# Computed Mutational Notes on a Nanobody Against a Nocardia DUF4254 Domain-Containing Protein

The target was a DUF4254 domain-containing protein from the bacterium Nocardia; the sequence shown may be one domain of it. The binder was a nanobody, a single antibody domain that recognizes its partner mainly through three loops, CDR1 to CDR3. Every structure and every binding effect described here was calculated, and none was measured.

Target sequence: MDEFVPPTALQRFRTGHEAGVARQIALPSARELVSALFGRHVAAHPLSRWACQLADLHDPQADPGHVSAAQICDLVHEIDLWIELHVPQHRLGAALHTETLGTVIDHIAATQNRIHAELSGWHGSDCPPLRAAWHRLAELVDSYDDLVHDVVRGVRRLPAPARGG

Starting nanobody sequence: QVQLQESGGGLVQAGGSLRLSCAGSGRTSDIYLVAWFRQAPGKEREFVSSIRWSNGSTVYRDSVKGRFTIARDNAANAVYLQMNSLKPEDTAVYYCAALSLLEAKIYWGQGTQVTVSS

Predicted starting complex, target first:
């Protein structure tokens, strides 16, 4: 049985009193988010759990032909509603980011699956498409961490969830 | 920081079966997927099969699909490749590889020889 070790910020929140529940919930780092996707630990944070579900929906081998854009949109919307409810992010002067956090997490989930899919074309000493997918993931991870850092500090704010999708 | 050890190779007649094992040790918590590759003499290394650690999703090279099965054992920190209906063209050194996404690194084992005689 794998032992779950929650992210440090989530761990502090979980051990707080009822007054602590009214506090701002910390967002997971990209590393914490991606670590939950490795399948060695039960994902406790809702964002990590939804990221795992997005990754499964993007898996080309899981159920080809059954994945729909509507299922992906629904999960992204759930993430964004959770963010709107639990993450205070409005301060005067905060720059508006162009994508919702759910969309950013979706990009990470899709790119991880792309790495798995590109591996099958490897012949020889190198696999340029795999290396390109890995570079893309690194960019997304860095961008996610920067965005989350800025949102928590009030330097950036996220767009409202899409309606009527 | 991740060490991989393959085992289970050997000599087998066409139509026979072998089961390869890839045991991992060291810092394995960041491993995203494990794959098997093979290299026949005078040929380029080629992908055989992979398994994604998070959900068990598998990919197979077309020429082995239906004959080979990859599986993971989380408790043993190991991956297995069951090879059935072996053909002489499956003869190769088989390597396991573990991909660490956030380190952008692939860890390779030392390989195990599989020889299929006609």
């Amino acid at each position: 049985m794998d032992e779950f070790v929650p992210p440090t910020a989530l761990q502090r929140f979980r051990t707080g009193h009822e007054a602590g529940v009214a506090r701002q919930i910390a967002l997971p780092s990209a590393r914490e988010l991606v670590s939950a996707l490795f399948g060695r630990h039960v994902a406790a944070h809702p964002l990590s759990r939804w990221a795992c579900q997005l990754a499964d929906l993007h898996d080309p081998q899981a159920d080809p032909g059954h994945v729909s854009a509507a299922q992906i949109c629904d999960l992204v919307h759930e993430i964004d509603l959770w963010i709107e409810l639990h993450v205070p992010q409005h301060r005067l002067g905060a720059a508006l980011h162009t994508e919702t956090l759910g969309t950013v997490i979706d990009h990470i989930a899709a790119t991880q699956n792309r790495i798995h899919a590109e591996l099958s074309g490897w012949h020889g000493s190198d696999c340029p498409p795999l290396r390109a997918a890995w570079h893309r993931l690194a960019e997304l991870v860095d961008s996610y961490d920067d965005l989350v850092h800025d949102v928590v500090r009030g330097v950036r704010r996220l767009p409202a969830p899409a309606r009527g999708g | 920081q991740v060490q991989l050890q393959e085992s289970g190779g050997g000599l087998v007649q066409a139509g026979g079966s072998l089961r390869l094992s890839c045991a991992g040790s060291g810092r394995t918590s960041d491993i995203y997927l494990v794959a098997w590759f093979r290299q026949a003499p005078g040929k380029e290394r080629e992908f055989v099969s992979s398994i994604r650690w998070s959900n068990g999703s598998t990919v197979y090279r077309d020429s082995v699909k239906g004959r080979f099965t990859i599986a993971r054992d989380n408790a043993a920190n190991a991956v297995y490749l069951q090879m059935n209906s072996l053909k002489p063209e499956d003869t190769a050194v088989y390597y396991c590889a573990a991909l660490s996404l956030l380190e952008a690194k692939i860890y390779w084992g030392q390989g195990t020889q599989v020889t299929v005689s006609s």

Residues are numbered sequentially along each chain, not by an antibody scheme.

The modelled site was mostly helical. Target residues Phe38, Gln112, Ile115, His116, Leu119, Trp134 and Leu137 gave it a largely nonpolar center, while Arg31, Arg40, Asp56 and Asp59 supplied charge around it. In the starting model, CDR3 of the binder lay near target Trp134, CDR2 ran past target His116 toward Asp56 and Asp59, and CDR1 reached Arg31 and Phe38. Binder framework residues, including Phe37, Phe47 and Trp108, met target Trp122 and its neighbors.

Each variant below was compared with the best design so far, which at first was the starting nanobody.

## 1. A104L

This mutation replaced Ala104 in CDR3 with leucine. The alanine only grazed target Trp134. The change was predicted to be neutral, and the best design so far stayed as it was. Leu104 rested against target Trp134 and Ala138, so the larger nonpolar side chain found more surface. The added contact brought no clear predicted gain, which the contacts alone do not explain.

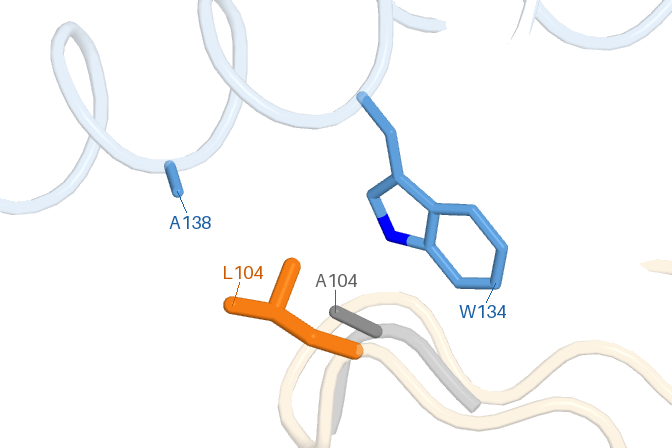
Close-up of A104L, with the old side chain in gray, the new one in orange, and target residues Trp134 and Ala138 in blue. Each close-up shows one of several predicted models, with close polar atoms joined by dashes; the text counts only contacts that most of the models share.

## 2. I106R

Ile106, also in CDR3, was changed to arginine. The isoleucine sat against two target tryptophans, Trp122 and Trp134. The mutation was strongly disfavored by the calculation and was not carried forward. The model gave no reliable placement of the variant on the target, so no new contacts can be described. A likely reason is that a charged side chain was a poor substitute for a nonpolar one beside two large aromatic residues.

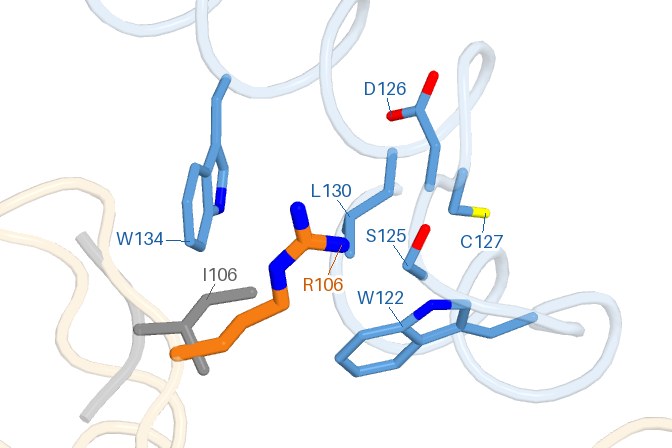
Close-up of I106R with target residues Trp122, Ser125, Asp126, Cys127, Leu130 and Trp134.

## 3. I51T

In CDR2, Ile51 became threonine. The isoleucine made only marginal contact with target His116. The calculation rated the variant neutral, and the best design so far was retained. Thr51 had no lasting contact with the target. Elsewhere, binder Ser54 lost its hydrogen bonds to the backbone of target Leu37 and Phe38, while the backbone of binder Thr28 gained one to target Arg40. The small effect probably reflects how little Ile51 contributed directly.

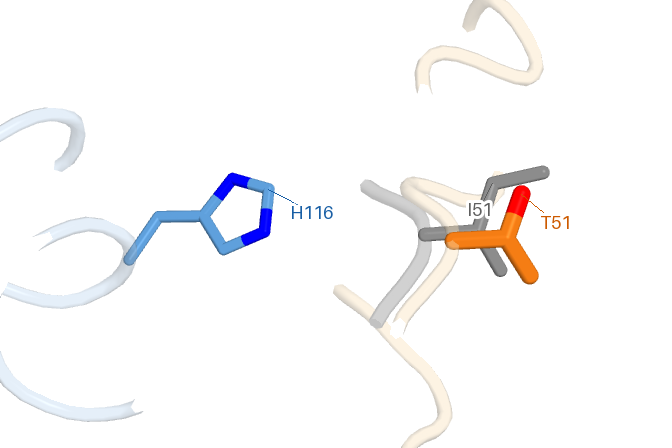
Close-up of I51T with target residue His116.

## 4. L33K

Leu33 in CDR1 was replaced by lysine. The leucine nestled against target His116 and Leu119, near the middle of the interface. This variant was predicted to be strongly deleterious and was set aside. The complex could not be modelled with confidence, which leaves the contacts of Lys33 unknown. Placing a positive charge where a nonpolar side chain had met target Leu119 is the probable cause.

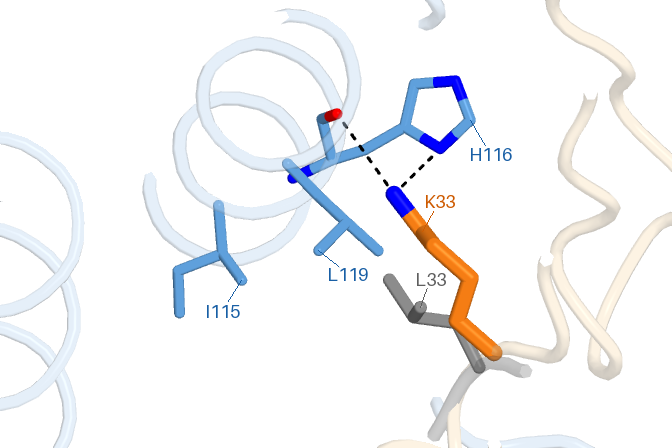
Close-up of L33K with target residues Ile115, His116 and Leu119.

## 5. R52I

The mutation exchanged Arg52 in CDR2 for isoleucine. The arginine formed a hydrogen bond with target Asn113. The calculation strongly disfavored the change, so Arg52 was kept. Ile52 lay against target His116 instead, and the backbone hydrogen bond from binder Leu101 to target Trp134 disappeared. Isoleucine's side chain cannot hydrogen-bond, so the lost polar contact with Asn113 may account for part of the predicted penalty.

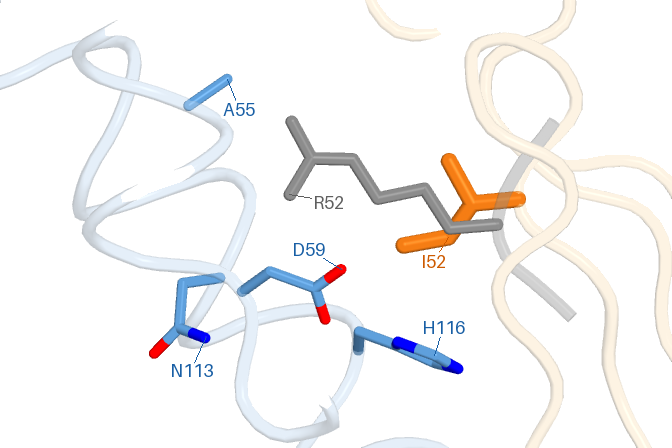
Close-up of R52I with target residues Ala55, Asp59, Asn113 and His116.

## 6. S54E

Ser54 in CDR2 was mutated to glutamate. The serine rested on target Phe38, its side chain hydrogen-bonded to the backbone of target Leu37, and its backbone paired with that of Phe38. The variant was predicted to be strongly deleterious and was not adopted. No trustworthy pose emerged, so the fate of those contacts is uncertain. One plausible reason is the new negative charge, introduced in a region that includes target Asp56.

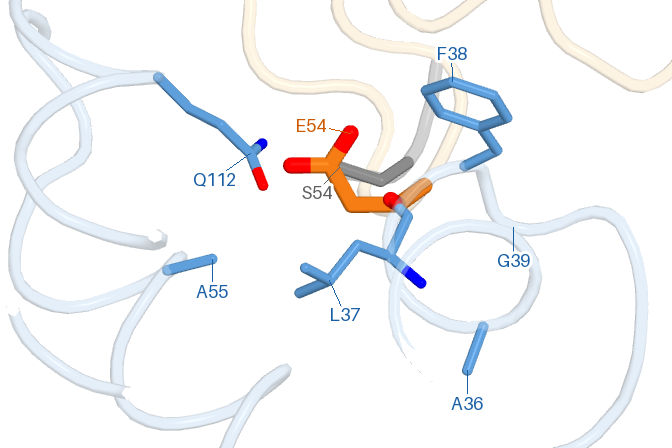
Close-up of S54E with target residues Ala36, Leu37, Phe38, Gly39, Ala55 and Gln112.

## 7. L102P

Here Leu102 in CDR3 gave way to proline. The leucine touched target Arg31, Val34 and Val141. The mutation was disfavored by the calculation, and the best design so far did not change. Pro102 kept no steady contact with the target, and the backbone hydrogen bond from neighboring binder Leu101 to target Trp134 was also lost. Small gains at binder Thr28 and Tyr32 did not offset this. Losing leucine's nonpolar contact with target Val34 and Val141 probably contributed.

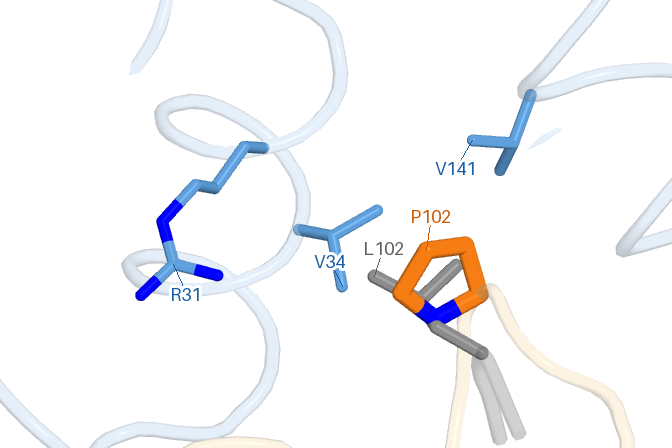
Close-up of L102P with target residues Arg31, Val34 and Val141.

## 8. S50N

Ser50 in CDR2 was changed to asparagine. The serine hydrogen-bonded to target His116. The variant was predicted to be deleterious, and Ser50 remained in place. Asn50 still hydrogen-bonded to His116, so that interaction cannot explain the result. Around it, binder Val59 lost its contact with His116 while binder Tyr32 gained one. The larger side chain may have disturbed a closely fitted region.

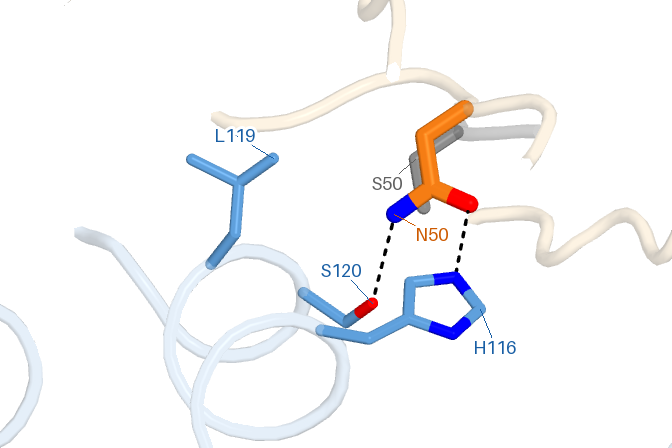
Close-up of S50N with target residues His116, Leu119 and Ser120.

## 9. I106G

At Ile106 in CDR3, glycine replaced the isoleucine, which still lay against target Trp122 and Trp134 in the best design so far. The change was strongly disfavored by the calculation and was not carried forward. The modelled complex was again too uncertain to yield contacts. Glycine has no side chain with which to fill the space beside the two tryptophans, which is the likeliest reason.

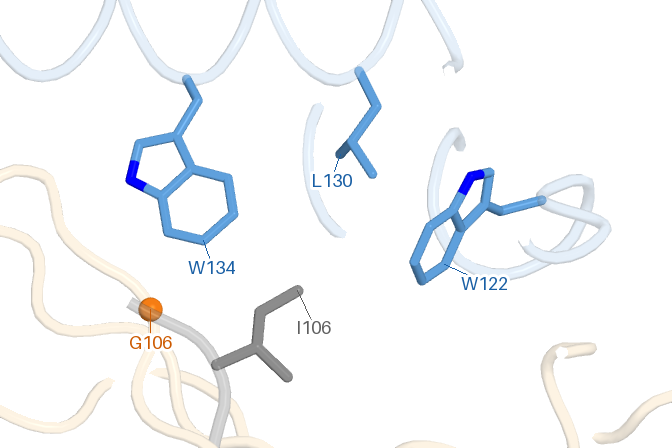
Close-up of I106G with target residues Trp122, Leu130 and Trp134.

## 10. S50H

This variant carried histidine in place of Ser50, the CDR2 residue hydrogen-bonded to target His116. It was predicted to be deleterious, leaving the best design so far unchanged. His50 made broader contact, lying against target His116 and Leu119, but the serine's hydrogen bond was gone. Binder Tyr32 and Arg52 moved onto His116, and Val59 left it. The added bulk may again have been hard to accommodate.

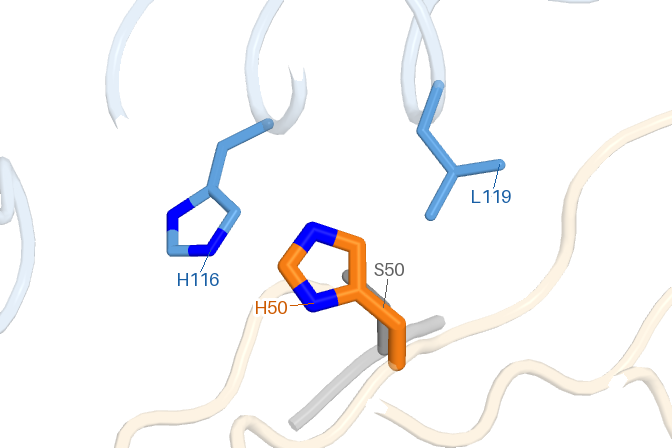
Close-up of S50H with target residues His116 and Leu119.

## 11. A104Q

Ala104 in CDR3, which only skimmed target Trp134, was mutated to glutamine. The mutation was predicted to be beneficial, and A104Q was carried forward in the new best design so far. Gln104 lay more fully against Trp134, and binder Tyr32 gained a hydrogen bond to target Gln112 and contact with target His116. The longer side chain's reach over Trp134 may have helped, but Leu104 also covered that residue without a clear gain, so the contacts do not fully explain the difference.

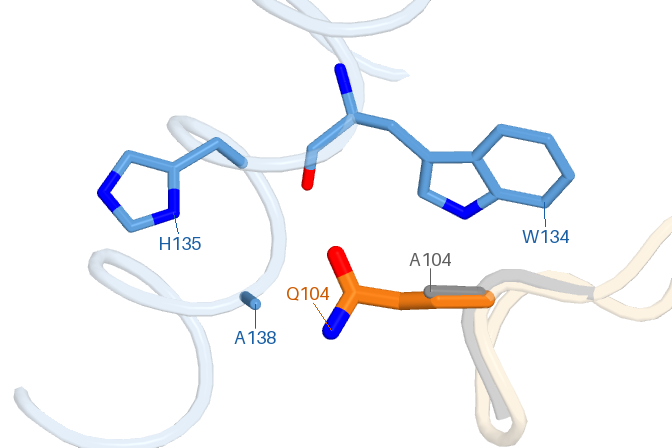
Close-up of A104Q with target residues Trp134, His135 and Ala138.

## 12. Q104M

Gln104, now resting on target Trp134, was replaced by methionine. The calculation found the change neutral, and Gln104 was kept. Met104 occupied much the same place against Trp134. Both side chains are long and unbranched, which may explain why exchanging a polar group for a nonpolar one made little predicted difference.

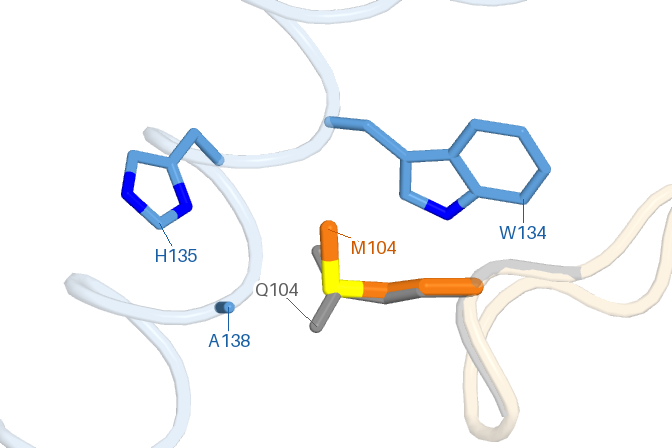
Close-up of Q104M with target residues Trp134, His135 and Ala138.

## 13. R52L

Arg52 in CDR2 was mutated to leucine. In the best design so far, the arginine hydrogen-bonded to both Gln112 and Asn113 of the target. The variant was strongly disfavored by the calculation and was rejected. Leu52 moved onto target Phe38, and binder Tyr32 lost its contacts with target Gln112 and His116. As with isoleucine, leucine's side chain could not replace the arginine's hydrogen bonds, a probable part of the penalty.

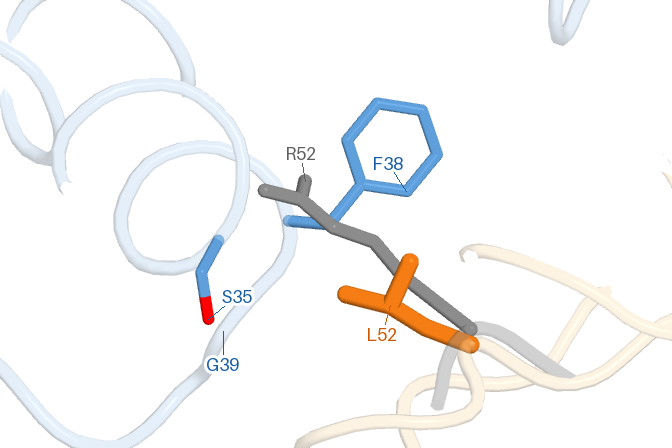
Close-up of R52L, with the old binder laid onto the new pose, and target residues Ser35, Phe38 and Gly39.

## 14. Y32G

Tyr32 in CDR1 was changed to glycine. The tyrosine lay across target Phe38, Gln112 and His116, with hydrogen bonds to both the side chain and the backbone of Gln112. The mutation was predicted to be beneficial, and Y32G joined A104Q in the best design so far. Gly32 itself made only slight contact with Phe38. Meanwhile, the backbone of binder Ile31 hydrogen-bonded to target Arg40, binder Arg52 reached target Asp59, and binder Leu101 touched Gln112. Removing the bulky ring may have let these neighbors settle closer, but the contact changes do not clearly account for the gain.

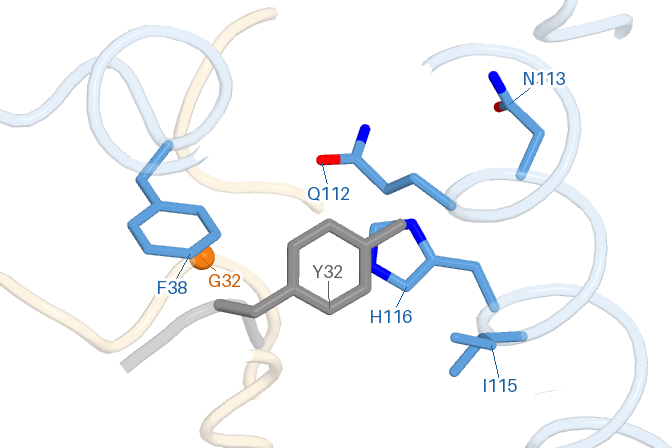
Close-up of Y32G with target residues Phe38, Gln112, Asn113, Ile115 and His116.

## 15. S54R

Ser54 in CDR2, which now rested on target Phe38, was replaced by arginine. The calculation judged the variant neutral, and Ser54 was retained. Arg54 made many more contacts: it spread over target Leu37, Phe38, Gly39 and Cys52, formed a salt bridge with target Asp56, and hydrogen-bonded to the backbone of Leu37. In exchange, binder Arg52 lost its contact with target Asp59. That loss may have offset some of the new interactions.

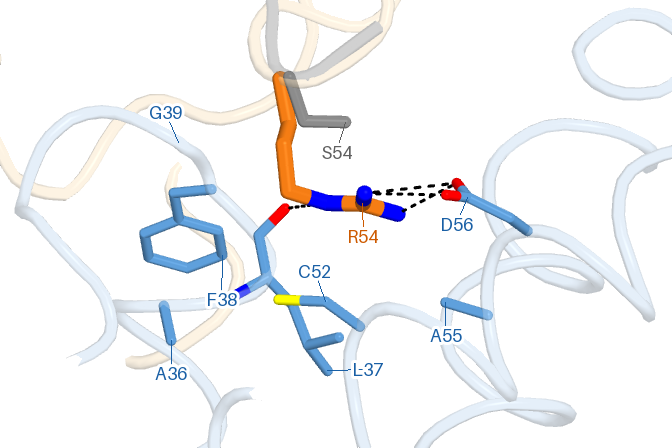
Close-up of S54R with target residues Ala36, Leu37, Phe38, Gly39, Cys52, Ala55 and Asp56.

## The final design

The overall best design combined A104Q and Y32G, and was predicted to be far better than the starting nanobody. In its confidently modelled interface, binder Arg52 formed a salt bridge with target Asp59 and hydrogen bonds with target Asn113 and His116.

Final nanobody sequence: QVQLQESGGGLVQAGGSLRLSCAGSGRTSDIGLVAWFRQAPGKEREFVSSIRWSNGSTVYRDSVKGRFTIARDNAANAVYLQMNSLKPEDTAVYYCAALSLLEQKIYWGQGTQVTVSS

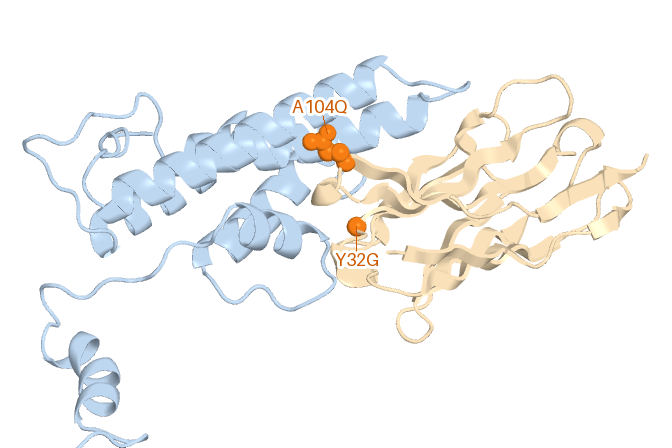
The whole final complex, with the target in pale blue, the binder in pale orange, and the side chains that differ from the start shown as orange spheres.

## What this target wants from a binder

The predictions favored a nonpolar core facing target His116, Leu119, Trp122 and Trp134. Binder position 106 called for a sizeable nonpolar side chain: both arginine and glycine were strongly disfavored. Position 33 was best left as leucine rather than lysine, and position 102 as leucine rather than proline.

Polar contacts mattered beside that core. Arginine was favored at position 52, where neither isoleucine nor leucine could replace its hydrogen bonds. Serine was favored at position 50, since asparagine and histidine were both disfavored even though each still contacted target His116.

Other positions were more permissive. At position 104, glutamine was favored over alanine and methionine matched it, while leucine gave no clear gain over alanine. Position 51 accepted threonine. At position 54, arginine was tolerated and glutamate was not, which suggests avoiding negative charge near target Asp56, although the two were tested in different backgrounds. Glycine was favored over tyrosine at position 32, but only with Gln104 already present.

Contact number alone was a poor guide: Y32G lost direct contacts yet was favored, whereas S54R gained many and was neutral.